Engineer: The target is an AraC-family helix-turn-helix transcriptional regulator from bacteria: METRKLEKIRALVGEVSEEQLKYVDCFVGDGIGLFIPAVGPCLYAITRDHSHPAYSFVLTFDDKGNFQAKGKNITPAPGEVVAIDPGSLHHEVPGQEQSRYIAILISHTLHDREARQYDLAGKAYDFHRFFPGPELINLLKEFMTEHEAGLPGGEAVLAAVSIRITHSILRAAHGVNSSAPHISNRIEINRVVEYLHRRYGEKVTVDKMATVAAMSPSHFSRVFRKETGLSPMNYLIDLRLAKARRLLVSGETCVTSVALRCGFASHSHFTDTFRKRFGCPPSDVMTTVKAG

The starting design is an 88-residue minibinder: MSLEEKKERIRKILKENPDAVKELEKEGKIKFAMLIGPMLLLLLEDGEVWFFVPSKKFFDKVEFLKKEDFEDLAERYGGSFPIEEALE

In silico complex, binder last:
Amino acid sequence: METRKLEKIRALVGEVSEEQLKYVDCFVGDGIGLFIPAVGPCLYAITRDHSHPAYSFVLTFDDKGNFQAKGKNITPAPGEVVAIDPGSLHHEVPGQEQSRYIAILISHTLHDREARQYDLAGKAYDFHRFFPGPELINLLKEFMTEHEAGLPGGEAVLAAVSIRITHSILRAAHGVNSSAPHISNRIEINRVVEYLHRRYGEKVTVDKMATVAAMSPSHFSRVFRKETGLSPMNYLIDLRLAKARRLLVSGETCVTSVALRCGFASHSHFTDTFRKRFGCPPSDVMTTVKAG
Amino acid sequence: MSLEEKKERIRKILKENPDAVKELEKEGKIKFAMLIGPMLLLLLEDGEVWFFVPSKKFFDKVEFLKKEDFEDLAERYGGSFPIEEALE
Repeated sequence: METRKLEKIRALVGEVSEEQLKYVDCFVGDGIGLFIPAVGPCLYAITRDHSHPAYSFVLTFDDKGNFQAKGKNITPAPGEVVAIDPGSLHHEVPGQEQSRYIAILISHTLHDREARQYDLAGKAYDFHRFFPGPELINLLKEFMTEHEAGLPGGEAVLAAVSIRITHSILRAAHGVNSSAPHISNRIEINRVVEYLHRRYGEKVTVDKMATVAAMSPSHFSRVFRKETGLSPMNYLIDLRLAKARRLLVSGETCVTSVALRCGFASHSHFTDTFRKRFGCPPSDVMTTVKAG
Repeated sequence: MSLEEKKERIRKILKENPDAVKELEKEGKIKFAMLIGPMLLLLLEDGEVWFFVPSKKFFDKVEFLKKEDFEDLAERYGGSFPIEEALE
């Protein structure tokens, strides 16, 4: 890990070693970091109570998240964010299955500066739970994509996206217009998102998604787009492509097999869609086994 | 989860992954196993701590954990079991 990257991580996380981060995907800019357990439960998060100098916003994608703070368990719903103040002791409590989440750490400097616009600066979150706005997922994807691209101007783009992420979180957390209907719709939509993450390799219809949400198909499609920013099928396609890319990078050598496992019915459709999304054919991202 | 349920879960994981156990024993003799969520922590005879994630068929050494940390975690997460009991 680069020395500068580790310094940025430590400014957000606090004292941590490269070994403690070995199996965590880290995407960092100035004042913000995204941390995703890559292999199993994050051993750093489960071994002891810890705290961070940054604010932490833990976005949980499934119903398996469990955190402990002040002797109490916090079990967020799928798609819910838990907001953790700087210095607040907590740890992850592992369940029987691995929880899927993104820990979004925002420096107190960035957070408090932007929070002044909400007349709420200085208020503690105290493990407040809320559903994020529909744009947050796409902003996180933009951040991670830009972080990995290494293109000229990348630091400026990451800084801009960081501000957008911060305001997305602030607006959702302090929900000046939020109400129970928004929370209710988000819970139903998050059930569908969880369902898609489990079943993306199978045939999935909008009708089945709507059933999972307990909504009519037309109502479901409208609410899903509002809450996620994408149509249900475009969300599924994007998810399938992300999973396919991960398999190809990890050493899978048969593009047709990857396409089928990720739910694409044809190699040509997969290849065209992959190129449109990532700017290159699937073969360009394949890992060459024993290239040395 | 009860102690007996944890033992049975560990036993099932180890029996379902004999190649992983065999590879891990090349690193040293396993003395104790502990269930932590979806994974095992393993204490080797030389004091090394390793983890195993069955769903990914993946294990590695945990350099920042020592025997004392394993013992503290065992108290927190409902105990560790001698490998002989887990393999019954």

Where does it sit?

Analyst: The structures, and whether a mutation strengthens, weakens or preserves binding, are all computed rather than measured. Binder M39, F51, F58, V62 and F64 cover a largely hydrophobic patch formed by target Y23, V39, P41 and L43. Binder D60 makes a salt bridge with target K22, while binder R76 and Y77 reach the target backbone around I46.

Engineer: For the first step, is V62I+L65G+Y77R a poorer binder than the starting design?

Analyst: Yes, it is predicted to be poorer. Originally, binder V62 rests on target L43, L65 on target T47 and Y77 on target P94. The variant cannot be placed reliably, so its contacts are unknown. Glycine may loosen the loop, and arginine may suit the proline less well than a ring does.

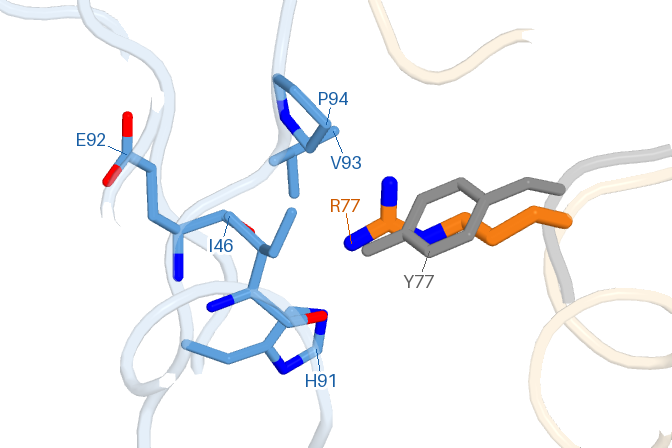
Binder Y77R near target I46, H91 and P94, with the old side chain gray, the new one orange and target residues blue. Here and below, any dashes link polar atoms that lie close in one sampled model; the text counts only contacts that most of the models share.

Engineer: I need a binder at least as good as the start. Does D60Q+F64S clear that bar?

Analyst: No, its predicted binding falls short, and its pose is uncertain. Glutamine lacks the charge that pairs binder D60 with target K22, and serine lacks the ring that binder F64 lays against target E19, Q20 and L43. Either loss could be responsible.

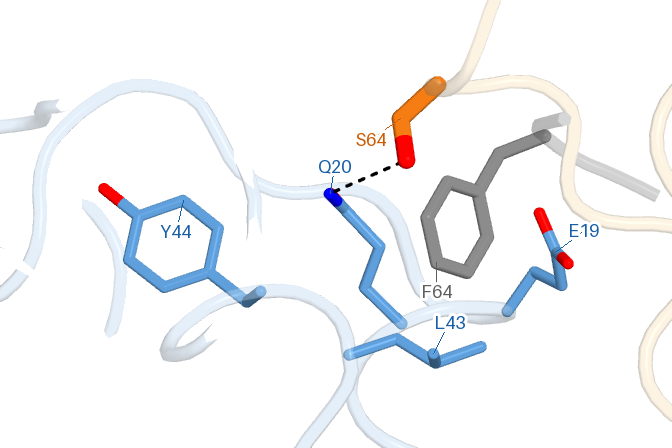
Binder F64S beside target E19, Q20, L43 and Y44.

Engineer: Does F64Q+R76V raise, lower or preserve binding?

Analyst: It lowers predicted binding, again with no dependable pose. The binder gives up the F64 ring, and valine cannot replace the side-chain hydrogen bonds from R76 to the backbone of target I46 and T47. The starting design stays.

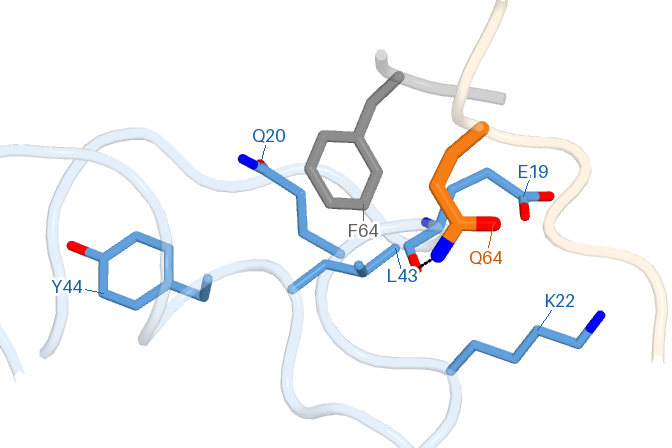
Binder F64Q with target E19, Q20, K22 and L43.

Engineer: Is F58M+L65V a poorer binder than the start?

Analyst: No, it is predicted to bind better and becomes the best design so far. Binder M58 keeps the packing on target Y23 and V39, while the shorter V65 only grazes target T47. Binder L41 now meets target L43, and the backbones of binder E63 and F64 hydrogen-bond to target E19, although hydrogen bonds to target I46 and a contact with Q96 are lost. The interface may be settling into a better fit, but neither mutation can be credited alone.

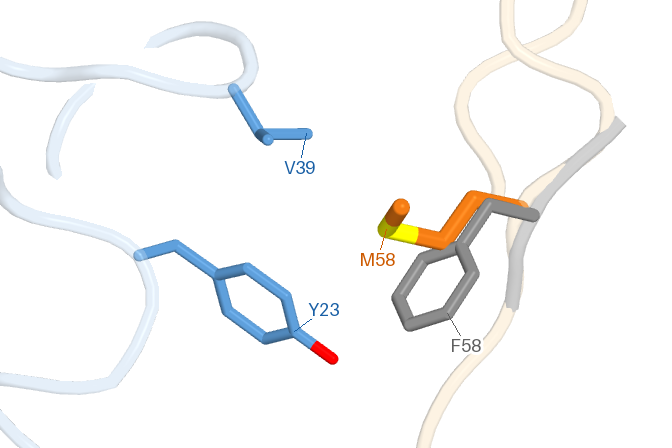
Binder F58M beside target Y23 and V39.

Engineer: Does adding F64Y+R76E at least match that design?

Analyst: No, it is expected to fall short. Binder Y64 keeps most of the phenylalanine's contacts but loses target Y44 and a backbone hydrogen bond to target R48. Binder E76 bonds to target H91 instead of the T47 backbone. Packing by binder F51 on target L43 and binder D69 on target T47 also goes, so the cost may be spread across the interface.

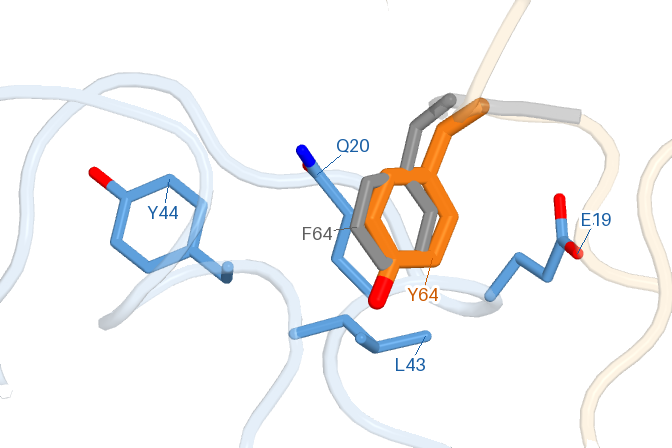
Binder F64Y among target E19, Q20, L43 and Y44.

Engineer: What does E16Y+K56L+D72L do to binding?

Analyst: It lowers predicted binding sharply. Binder E16 has no lasting target contact, K56 only brushes target A38 and V39, and D72 hardly reaches target T47. With no reliable pose for the variant, the contacts do not explain so large a drop.

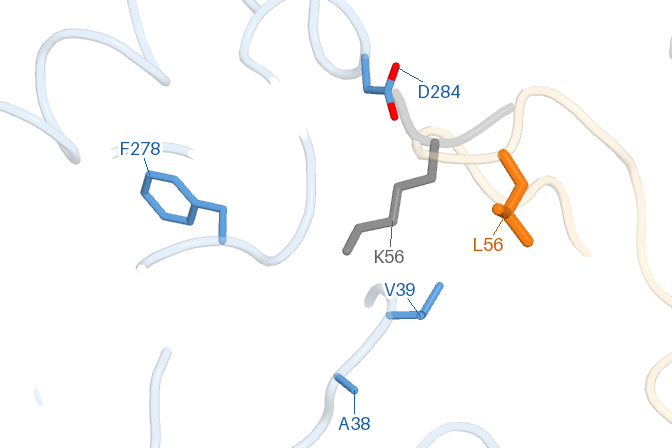
Binder K56L near target A38, V39, F278 and D284.

Engineer: Is K56V+E63S poorer than the best design so far?

Analyst: No, it is modelled as a better binder, and both mutations carry forward. Binder V56 is still marginal against target V39. Binder E63 sits close to target E19, another negative charge, and serine removes that clash while keeping the backbone hydrogen bond. Less repulsion plausibly explains the gain, even though binder F64 loses its own hydrogen bond to target E19.

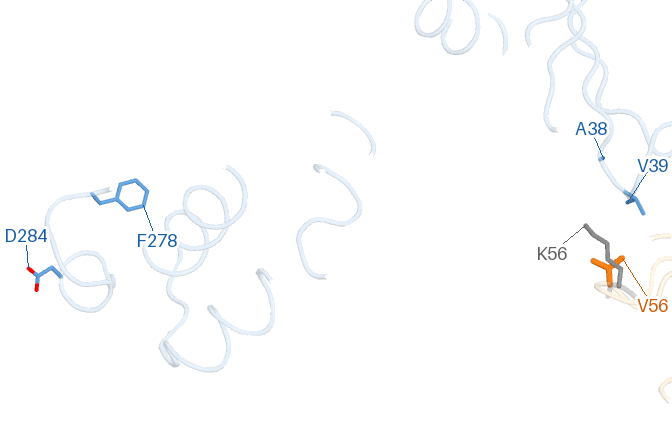
Binder K56V near target A38, V39, F278 and D284.

Engineer: With that as the bar, does M39I+Y77Q clear it?

Analyst: No, its computed binding falls short. Binder I39 keeps target P41 but loses L43, which methionine reaches. Binder Y77 by now hydrogen-bonds to target H91 and lies against target V93 and P94, whereas Q77 just skims P94. Thinner packing at both places may be the cause.

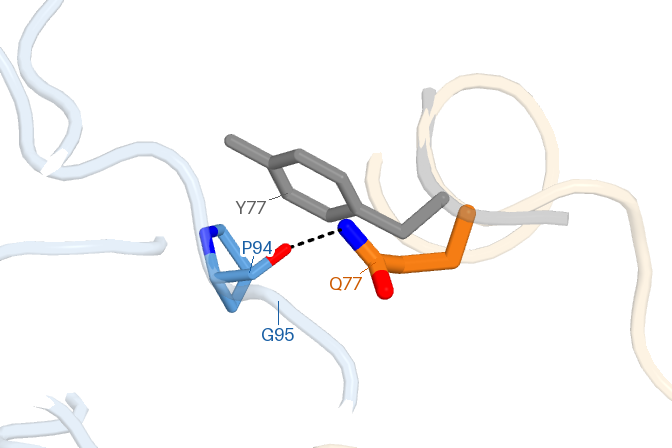
Binder Y77Q beside target P94 and G95.

Engineer: Tell me whether F64L+Y77L raises, lowers or preserves binding.

Analyst: It lowers predicted binding by a wide margin, leaving no trustworthy pose. The binder loses one ring against target E19, Q20 and L43 and another against target V93 and P94. Leucine is hydrophobic too, which suggests that shape, or the tyrosine's hydrogen bond, matters as well.

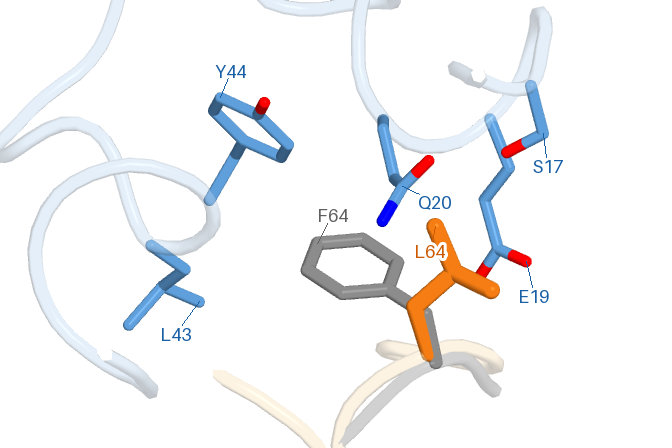
Binder F64L with target E19, Q20, L43 and Y44.

Engineer: Is F51M+V62I a poorer binder than the best design so far?

Analyst: Yes, poorer in the prediction. Binder I62 touches target L43 as valine does, but M51 holds only target Y23, where phenylalanine spans Y23 and L43. Binder P38 also leaves target Q98. A new hydrogen bond from binder S63 to target E19 apparently does not compensate.

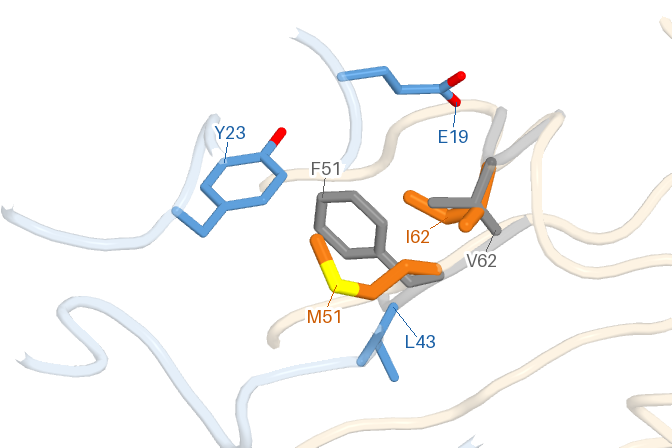
Binder F51M+V62I near target E19, Y23 and L43.

Engineer: I need to hold the current level. Does I36V+S55R+Y77Q manage that?

Analyst: No, it is predicted to bind less well. Binder V36 and Q77 both keep target P94, and R55, like the serine, finds no steady partner. The tyrosine's contacts with target H91 and V93 disappear, as does binder D60's packing on target Y23. Those losses may outweigh binder R76's restored hydrogen bond to target I46.

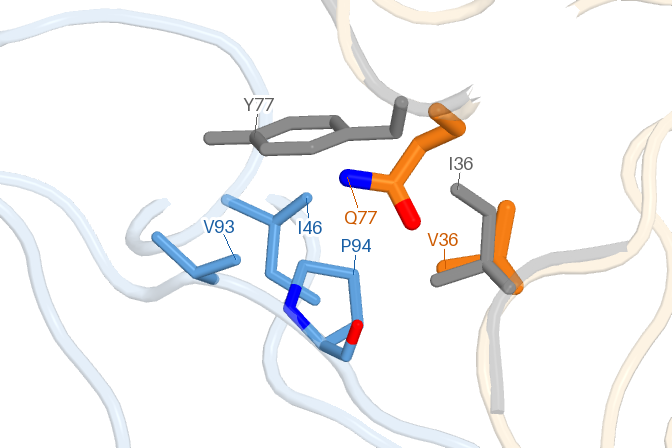
Binder I36V+Y77Q with target I46, V93 and P94.

Engineer: Which way does I36V+M39I+S55R move binding?

Analyst: It lowers computed binding. Yet binder V36 retains target P94, I39 retains target P41 and L43, and R55 gains hydrogen bonds to target Y200 and the V39 backbone. A backbone hydrogen bond between binder G37 and target G95 is lost, but the contacts give no clear explanation.

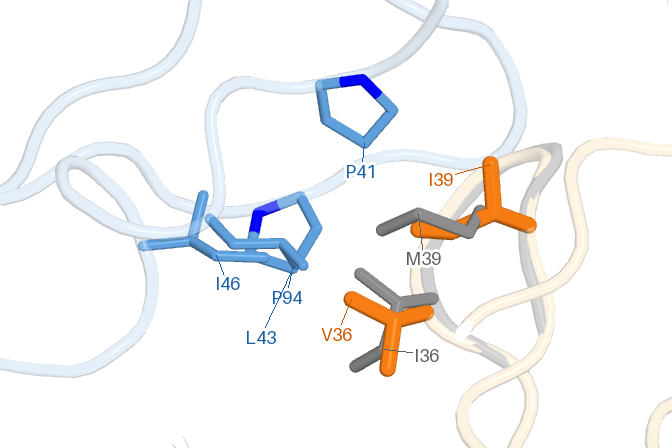
Binder I36V+M39I near target P41, L43, I46 and P94.

Engineer: Is M34A+Y77Q poorer than the best design so far?

Analyst: No, it is predicted to be better, and it is kept. Binder position 34 has no steady target contact before or after. Binder Q77 keeps target P94 while giving up H91 and V93. Binder V53 gains target G40 and R76 regains the target I46 backbone, while binder G37 and L41 lose their contacts with target G95 and L43. Since Y77Q also appears in two losing steps, the smaller A34 may help by changing the binder's own packing.

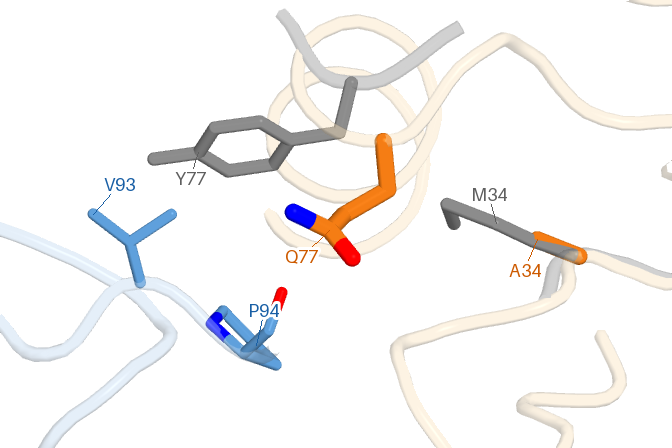
Binder M34A+Y77Q with target V93 and P94.

Engineer: Does adding A33V+I36V+M39I meet that new standard?

Analyst: Yes, and its predicted binding surpasses it. Binder position 33 still has no steady target contact, and V36, like the isoleucine, only grazes target I46 and P94. Binder I39 keeps target P41 but loses L43, and binder V53 leaves target G40. These contacts do not explain the gain. I36V+M39I loses alongside S55R in an earlier step, so context, perhaps binder V33 and A34, seems to matter.

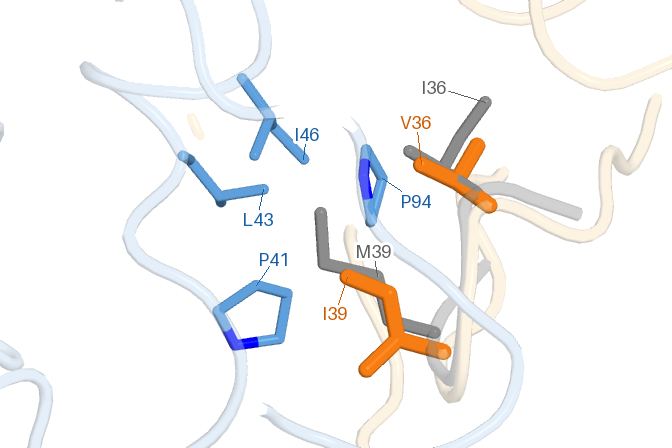
Binder I36V+M39I beside target P41, L43, I46 and P94.

Engineer: Which design is best overall?

Analyst: That one, carrying A33V+M34A+I36V+M39I+K56V+F58M+E63S+L65V+Y77Q. It is predicted to bind far better than the start, with a confidently modelled interface: MSLEEKKERIRKILKENPDAVKELEKEGKIKFVALVGPILLLLLEDGEVWFFVPSVKMFDKVSFVKKEDFEDLAERQGGSFPIEEALE

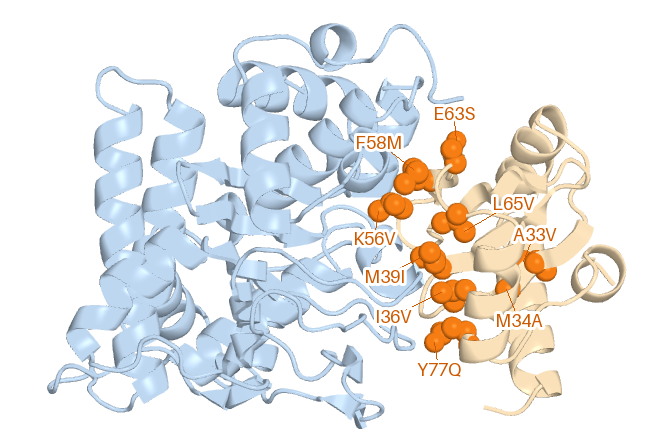
The final complex, with the target pale blue, the binder pale orange and side chains that differ from the start as orange spheres.

Engineer: What does this target want from a binder?

Analyst: The predictions favor hydrophobic cover for target Y23, V39, P41 and L43, supplied by phenylalanines at binder 51 and 64 together with binder P38, I39, M58 and V62. Around that patch, they favor acidic binder D60 and D69 opposite target K22 and R48, a hydrogen-bond donor like binder R76 for the target I46 and T47 backbone, and a neutral residue like binder S63 beside target E19. Target P94 accepts tyrosine at binder 77 or, in some contexts, glutamine.

They argue against a negative charge next to target E19 and against replacing binder F51, D60, R76 and especially F64, where serine, glutamine, tyrosine and leucine all appear only in losing variants. Every step combines mutations, so each preference for a single position remains an inference.